Q: A glutamate near the end of a target helix touches both a loop and a helix of the starting binder. The target is a bacterial lactoylglutathione lyase, and the binder is an 83-residue minibinder.

The target sequence is: MRYLHTMVRVKDLDASLAFYTTLFGLEEIRRHENEKGRFTLVFLAARDDLDRARSEKAPCLELTYNWDTEDYSGGRNFGHLAYEVDDIYAICQKLMENGITINRPPRDGNMAFVRSPDGISIEILQKGSPLPAAEPWASMGNTGVW

The starting design is: SADAAERKRLLRELYGYVRKYGMNGVDYKEMSLSQLRGLLRIAERNHPKYPPQGLRAIARMKAARRAAGTESEDEKEAEAEAQ

In silico complex, binder last:
């Protein structure tokens, strides 16, 4: 058995691609459009997974964009995606500077939560040891739910 | 061209958000129209009538870096363009 991908539906593909790739740092490796089905699939991979994701199609995050407008809700049972990053302060700063709410800030230099444009919860974990505590993160309060 | 006109409009809107809510850490010069549209939609969704909590924190951090002399040339250039 081999893990391939998790799929999430997205209401606005341009907004999701800006979030997941331009801001969050995933890379698009494959795309498929189906005119009969009226959808677009986009497969994203983390940088450290790129070689494997390109050659073996896993591990990936799959975005499904249905061309016909739909409303999506998350419910309570799905938790979150999780990614390990080289510098949790740098990614949180970039996200915040671009208007993304930091729902749970990295006060301990180790863990943060944000949400995608579609409300998908994303845990961000510092690779290795936690970074030394630093402002503004150490004093930053939680916002919303994650 | 139509692409050049759309690019100018998208940049004007995005720099309006930068000026009102602070700088982001991305270089718009290297972005496609699709990327610029996506960033603008994020800005529009995440900037209600009141600024997000984090913009005040970013402004304080940038002010601290200016006082310490650590502000990057990209931050200075982007801030000047936003005005």

How are the candidates judged?

A: Each is made from the incumbent, the best design so far, and compared with it. All structures and outcomes here come from computation, not from experiment.

Q: Is binding to the target diminished when the binder carries p.Arg45Asn/p.Ile58Ala?

A: No, it is predicted to be undiminished. Binder position 45 has no stable contact before or after. In helix 3, alanine gives up Ile58's packing against target Met96 and Glu97. The binder shifts and its Gln35 hydrogen-bonds to target Thr22, which may compensate. The starting design remains the incumbent.

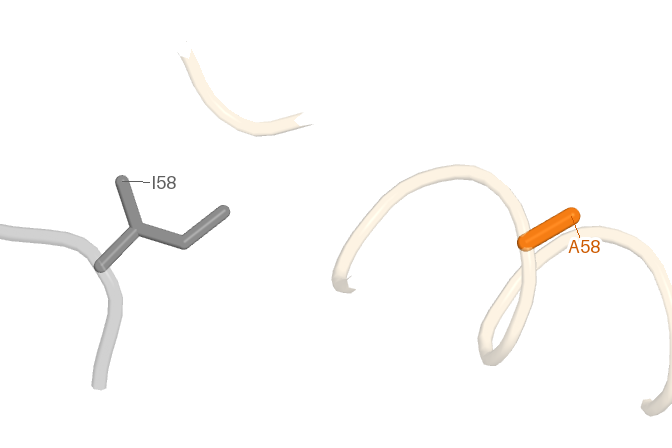
The p.Ile58Ala site with the old binder laid onto the new pose, old side chain gray and new orange; target residues, blue in other close-ups, are too distant to draw. The close-ups each come from a single predicted structure, whose polar contacts are dashed; the text follows the consensus of the predictions, so the two can differ.

Q: Up, down or flat: how does p.Gly54Gln affect binding?

A: Far up, by prediction, and this becomes the incumbent. Gly54, in binder helix 3, only grazes target Met96. Glutamine lies against target Met96, Ile102 and Met140 and hydrogen-bonds to the Ile102 backbone, so it probably fills vacant space while anchoring its polar tip. Binder Asn24 and Tyr50 gain hydrogen bonds too.

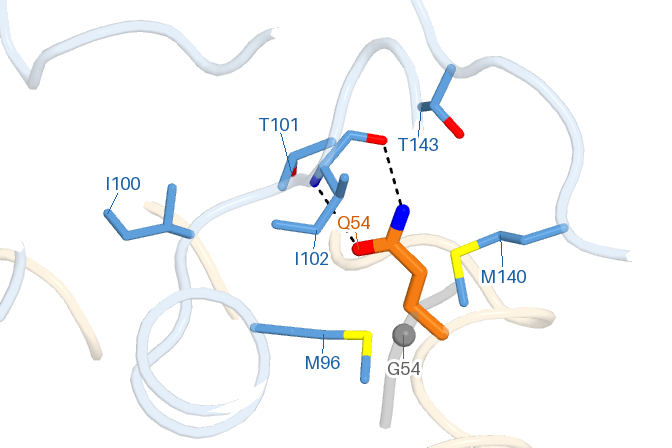
The p.Gly54Gln site with target Met96, Ile102, Met140 and their neighbors.

Q: How's binding affected by p.Arg65Phe?

A: Very negatively, the prediction says, so arginine stays. Arg65, in binder helix 3, forms a salt bridge with target Glu97, whereas phenylalanine finds no lasting partner. Losing that charge pair is the likely cause. Binder Asn24 also loses its backbone hydrogen bond with target Asn98.

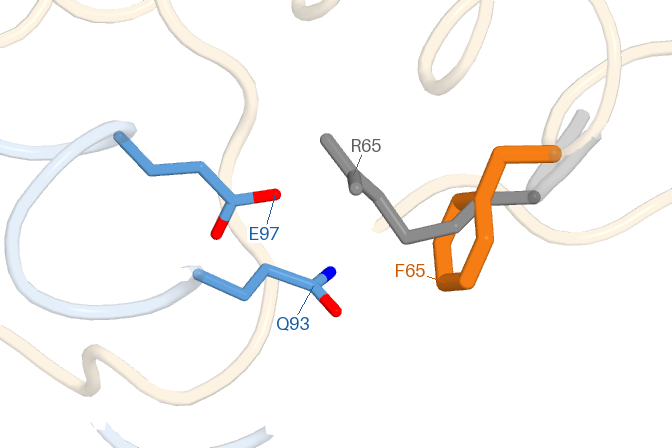
The p.Arg65Phe site with target Gln93 and Glu97.

Q: I need a binder at least as good as the incumbent. Does p.His47Leu clear that bar?

A: Yes, it is predicted to surpass it and is carried forward. His47, in binder helix 2, hardly reaches target Gly99, while leucine rests against it. Glycine leaves the backbone exposed, which plausibly suits a nonpolar cover. Binder Asn24 also moves its hydrogen bonding from target Asn98 to Glu97.

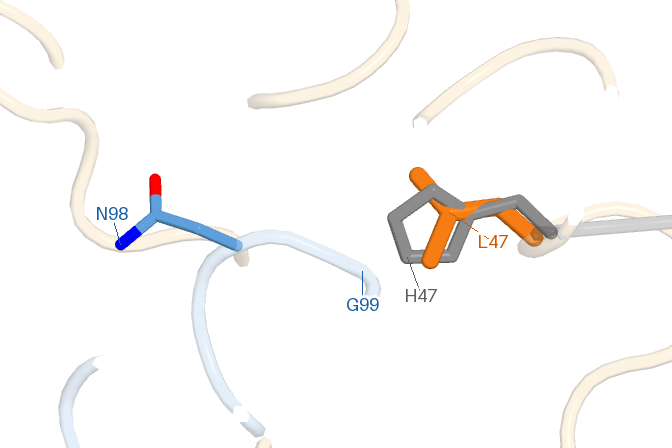
The p.His47Leu site with target Asn98 and Gly99.

Q: Is p.Asn24Glu/p.Gln53Ile a poorer binder than the incumbent?

A: No, it is modelled as equivalent, and the incumbent stays. Binder Glu24 keeps a backbone hydrogen bond with target Glu97 but brings a like charge close. Binder Ile53 still touches target Met140, without glutamine's hydrogen bonds to the Ser139 and Gly141 backbone. New contacts, including a hydrogen bond from binder Gln54 to the target Ile100 backbone, may offset these costs.

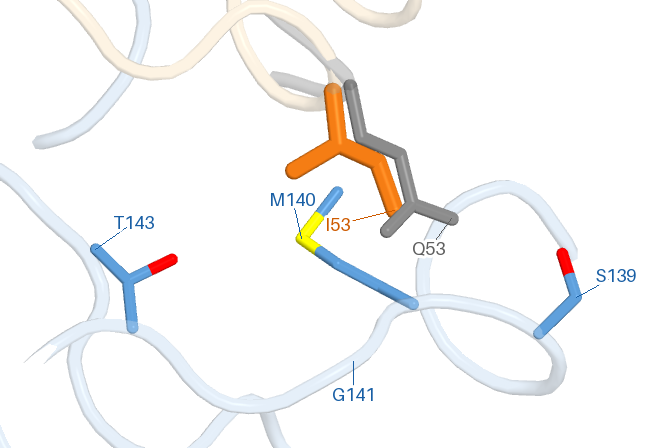
The p.Gln53Ile site with target Ser139, Met140, Gly141 and Thr143.

Q: Rate p.Arg41Lys/p.Tyr50Met as positive, negative or null for affinity.

A: Positive, as computed, and both mutations join the incumbent. Binder Lys41 preserves arginine's salt bridges with target Asp12 and Asp14. In the binder loop, Met50 stays against target Met96 and Gly99 but lacks tyrosine's hydrogen bonds and its contact with Ile100 and Thr101. Binder Arg45 gains a salt bridge with target Asp12. These mixed changes don't clearly explain the gain, and neither mutation can be credited alone.

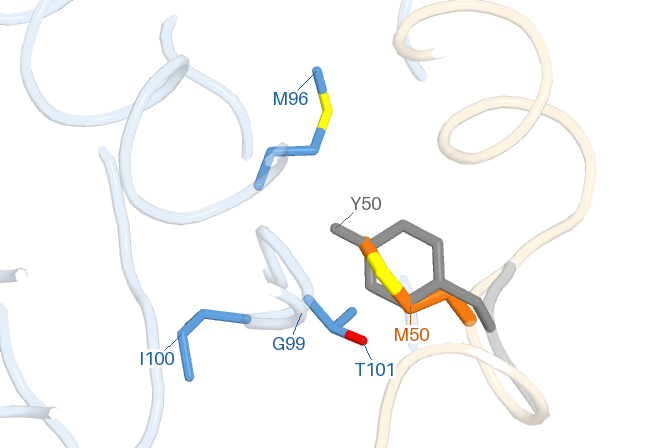
The p.Tyr50Met site with target Met96, Gly99, Ile100 and Thr101.

Q: Is binding diminished in the p.Arg65Tyr candidate?

A: Yes, predicted binding is diminished, and the mutation is dropped. The salt bridge with target Glu97 disappears again, and tyrosine holds no contact in its place. A hydroxyl on the ring apparently cannot stand in for a positive charge.

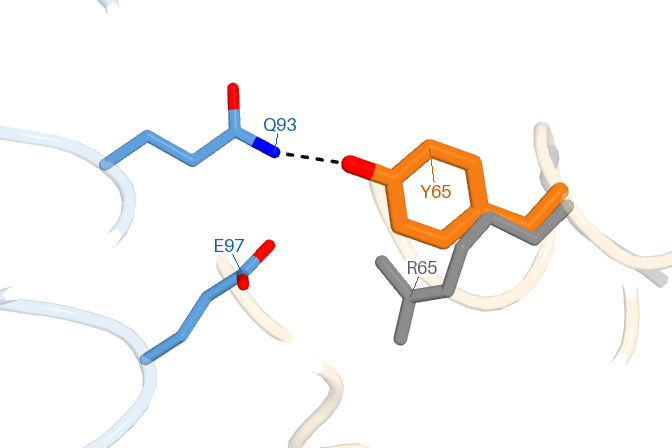
The p.Arg65Tyr site with target Gln93 and Glu97.

Q: Does p.Leu47Phe send binding up, send it down or leave it flat?

A: Flat, in the prediction, so leucine stays. Phenylalanine still covers target Gly99 and extends to Asn98. Either nonpolar side chain seems adequate here, with no evident reward for extra bulk.

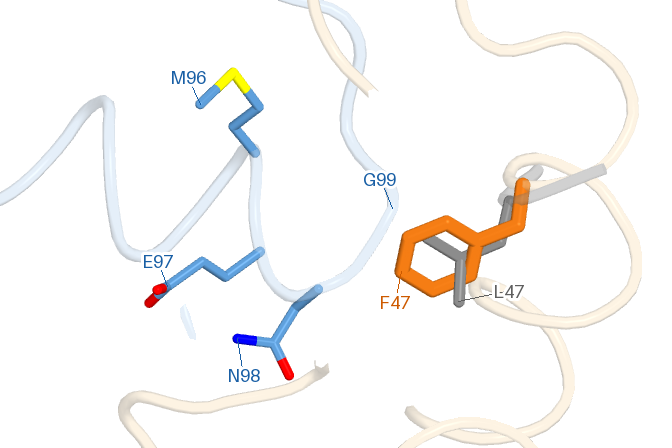
The p.Leu47Phe site with target Met96, Glu97, Asn98 and Gly99.

Q: How's binding affected by p.Ile58Leu?

A: It isn't, really, as modelled, and isoleucine is retained. Both isomers sit against target Met96 and Glu97, suggesting that the position of the branch matters little.

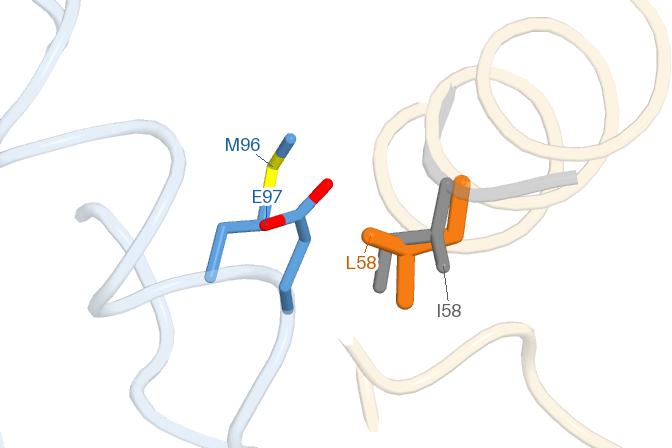
The p.Ile58Leu site with target Met96 and Glu97.

Q: Is p.Met61Arg at least as good as the incumbent?

A: Yes, it is predicted to match it, without replacing it. Met61, in binder helix 3, lies across target Gln93, Met96, Glu97 and Pro136. Arginine keeps the Gln93 contact, hydrogen-bonds there and forms a salt bridge with Glu97, while binder Arg45 loses its bridge to target Asp12. The gains and losses appear to cancel.

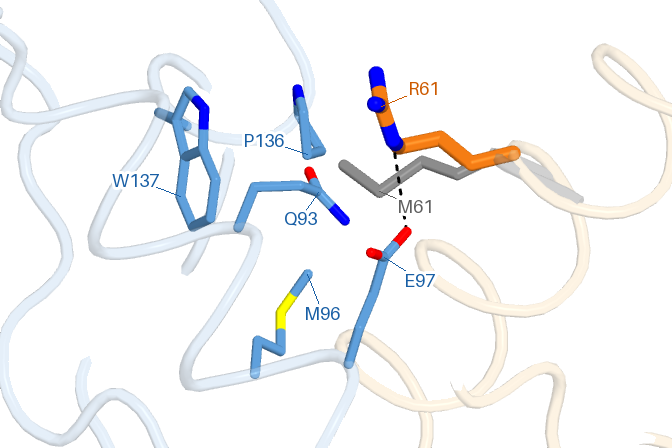
The p.Met61Arg site with target Gln93, Met96, Glu97, Pro136 and Trp137.

Q: Does p.Gln53Glu make a poorer binder?

A: No, an equivalent one is expected, and glutamine stays. In binder helix 3, glutamate keeps the packing against target Met140 and the hydrogen bond to the Gly141 backbone. The bond to target Ser139 goes, apparently at little cost.

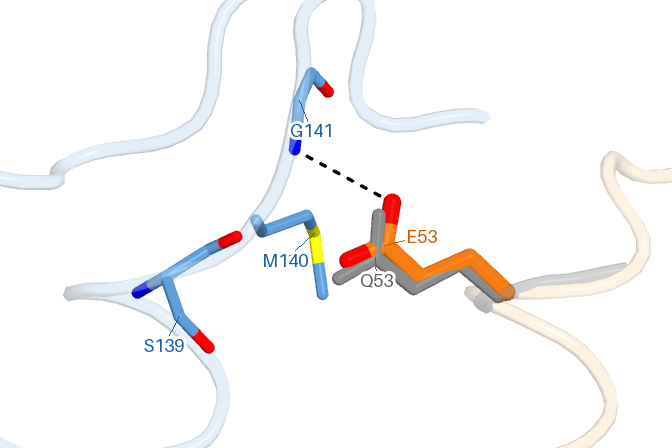
The p.Gln53Glu site with target Ser139, Met140 and Gly141.

Q: Would you rate p.Gln53Asp positive, negative or null for affinity?

A: Null, going by the prediction, so the incumbent holds. The shorter aspartate only brushes target Met140 and Gly141, and glutamine's hydrogen bonds are gone. This suggests that they contribute little.

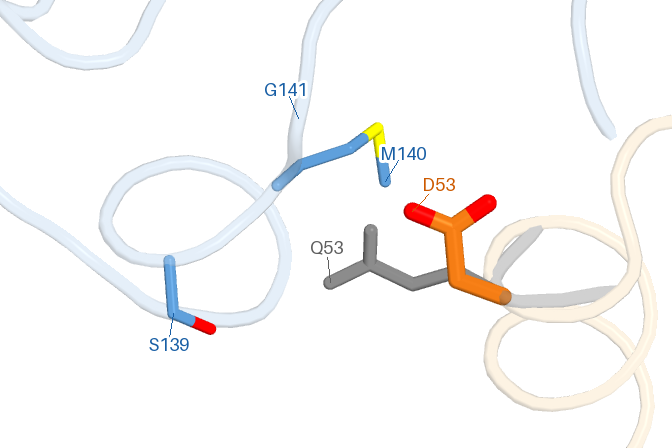
The p.Gln53Asp site with target Ser139, Met140 and Gly141.

Q: Does p.Arg65Asn diminish binding?

A: Yes, computed binding is diminished, and arginine is kept. Asparagine is polar but short and neutral, and it makes no persistent target contact. Like both aromatic replacements, it loses the salt bridge with target Glu97, which points to that bridge as the common cause.

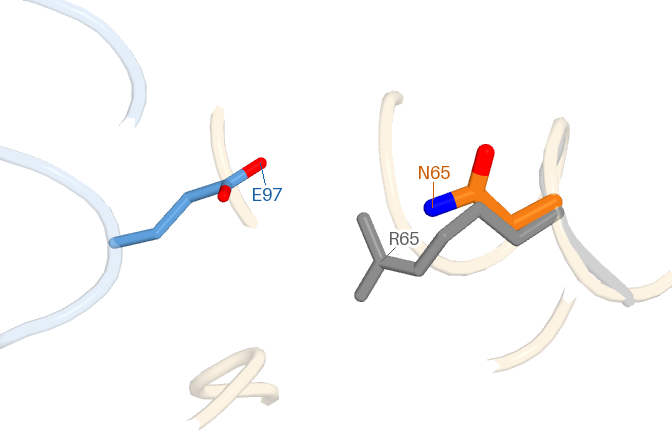
The p.Arg65Asn site with target Glu97.

Q: Up, down or flat for p.Ile58Arg?

A: Down, by prediction, so it is set aside. Arginine still lies against target Met96 and Glu97 and even adds hydrogen bonds to their backbone, so the contacts don't explain the drop. Since candidates with leucine or alanine here hold level, a long, charged side chain may be costly to accommodate.

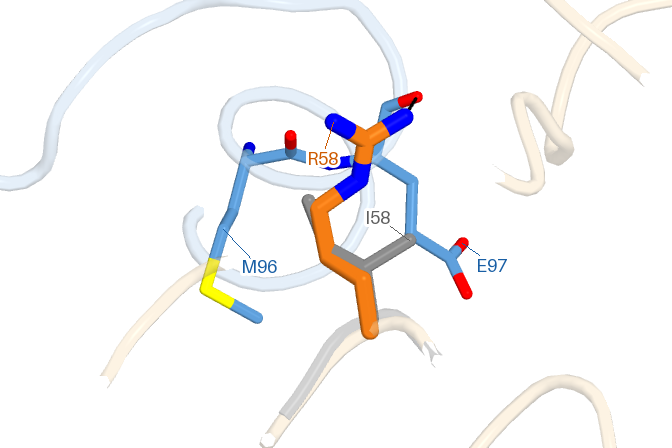
The p.Ile58Arg site with target Met96 and Glu97.

Q: How's binding affected by p.Asn24Val/p.Leu39Val?

A: Negatively, as modelled, and neither is kept. Binder Val24 retains the backbone hydrogen bond with target Asn98. In binder helix 2, Leu39 spans target Ala18, Thr22 and Leu23, but valine reaches only Thr22. Lost nonpolar packing is a plausible cause, though the mutations are not tested separately.

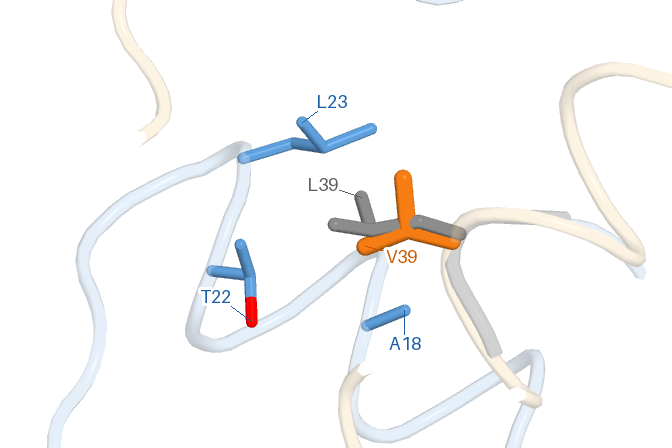
The p.Leu39Val site with target Ala18, Thr22 and Leu23.

Q: With the incumbent as the bar, does p.Ile58Arg/p.Met61Arg clear it?

A: No, it is predicted to fall far short. Binder Arg58 keeps isoleucine's packing partners and hydrogen-bonds to the target Met96 backbone. Binder Arg61 forms a salt bridge with target Glu97 but gives up Met96 and Pro136, and binder Ile42 leaves target Ala15. The pair fares worse than either mutation alone, perhaps because it crowds positive charges along one helix face with binder Arg65.

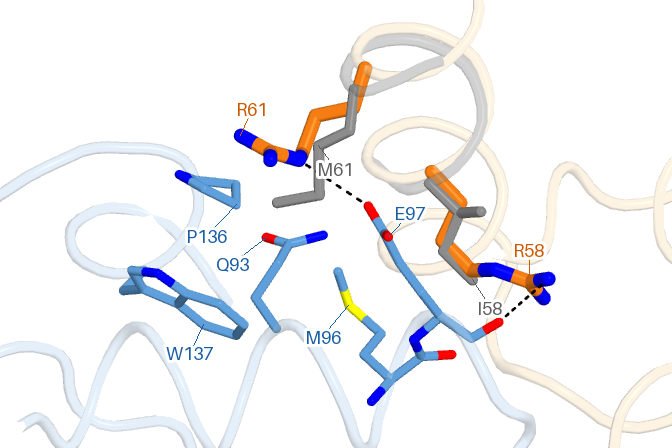
The p.Ile58Arg/p.Met61Arg sites with target Gln93, Met96, Glu97, Pro136 and Trp137.

Q: Is p.Asn46Phe a poorer binder than the incumbent?

A: No, it is computed to be equivalent, and asparagine stays. Asn46, in binder helix 2, touches target Gly99 and hydrogen-bonds to its backbone. Phenylalanine leans on target Pro117 instead, seemingly an even trade.

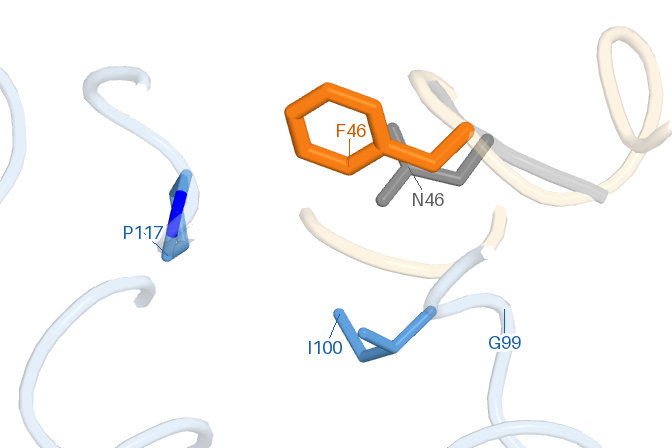
The p.Asn46Phe site with target Gly99, Ile100 and Pro117.

Q: Rate p.Ala2Pro/p.Met61Arg for affinity: positive, negative or null?

A: Null is the expectation, leaving the incumbent in place. Position 2, in binder helix 1, has no settled target contact with either residue. Binder Arg61 again exchanges methionine's broad packing for polar bonds with target Gln93 and Glu97, consistent with its result alone.

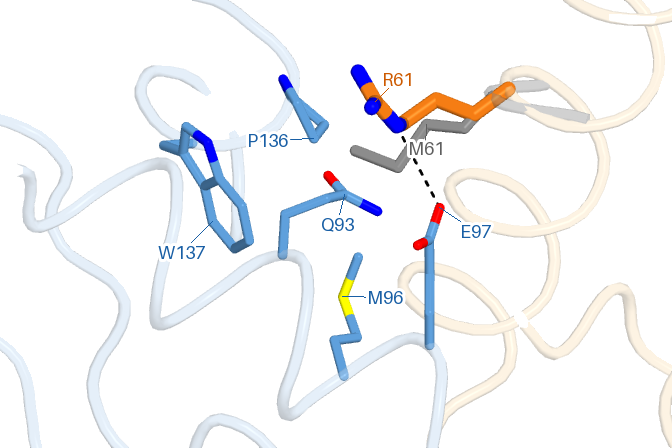
The p.Met61Arg site in this pair, with target Gln93, Met96, Glu97, Pro136 and Trp137.

Q: Is binding diminished by p.Pro51Ser?

A: No, it is predicted to be undiminished, though no better, so proline stays. Pro51, in the binder loop, rests against target Thr101 and Thr143, whereas serine just skims Thr143. That packing appears dispensable.

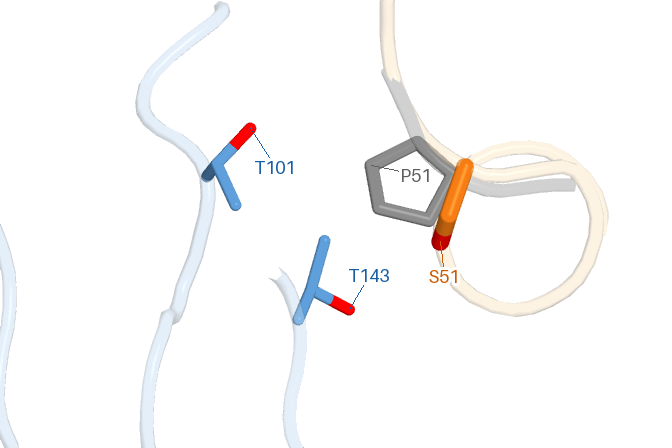
The p.Pro51Ser site with target Thr101 and Thr143.

Q: Which design ranks best overall?

A: The one carrying p.Arg41Lys/p.His47Leu/p.Tyr50Met/p.Gly54Gln. It is predicted to bind far better than the start, and its interface is modelled with confidence.

Its sequence is: SADAAERKRLLRELYGYVRKYGMNGVDYKEMSLSQLRGLLKIAERNLPKMPPQQLRAIARMKAARRAAGTESEDEKEAEAEAQ

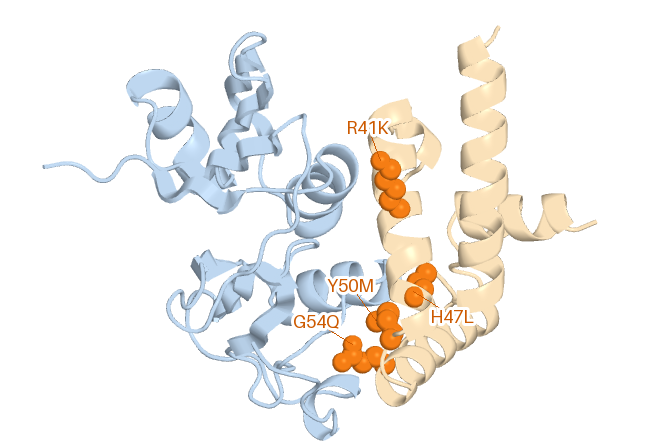
The whole final complex, target pale blue and binder pale orange, with side chains that differ from the start as orange spheres.

Q: What does this target want from a binder?

A: The predictions favor a binder that covers the target's helix end and loop from Met96 to Ile102. The clearest preferences lie in binder helix 3. Glutamine at 54 reaches target Met96, Ile102 and Met140 and bonds to the backbone, while arginine at 65 pairs with target Glu97. Between them, isoleucine or leucine suits binder position 58, and 61 accepts methionine or arginine.

In binder helix 2, they favor leucine or phenylalanine at 47, over target Gly99. Binder Lys41, beside target Asp12 and Asp14, is favored jointly with Met50 in the following loop. Binder Leu39 and Ile42 cover the nonpolar patch around target Ala18, although the case for Leu39 rests on a paired mutation and Ile42 is never varied. Binder positions 46, 51 and 53 tolerate the replacements tried, even when contacts are lost.

The predictions argue against a neutral replacement for binder Arg65, against valines at 24 and 39 together, and against arginine at 58, especially with another at 61.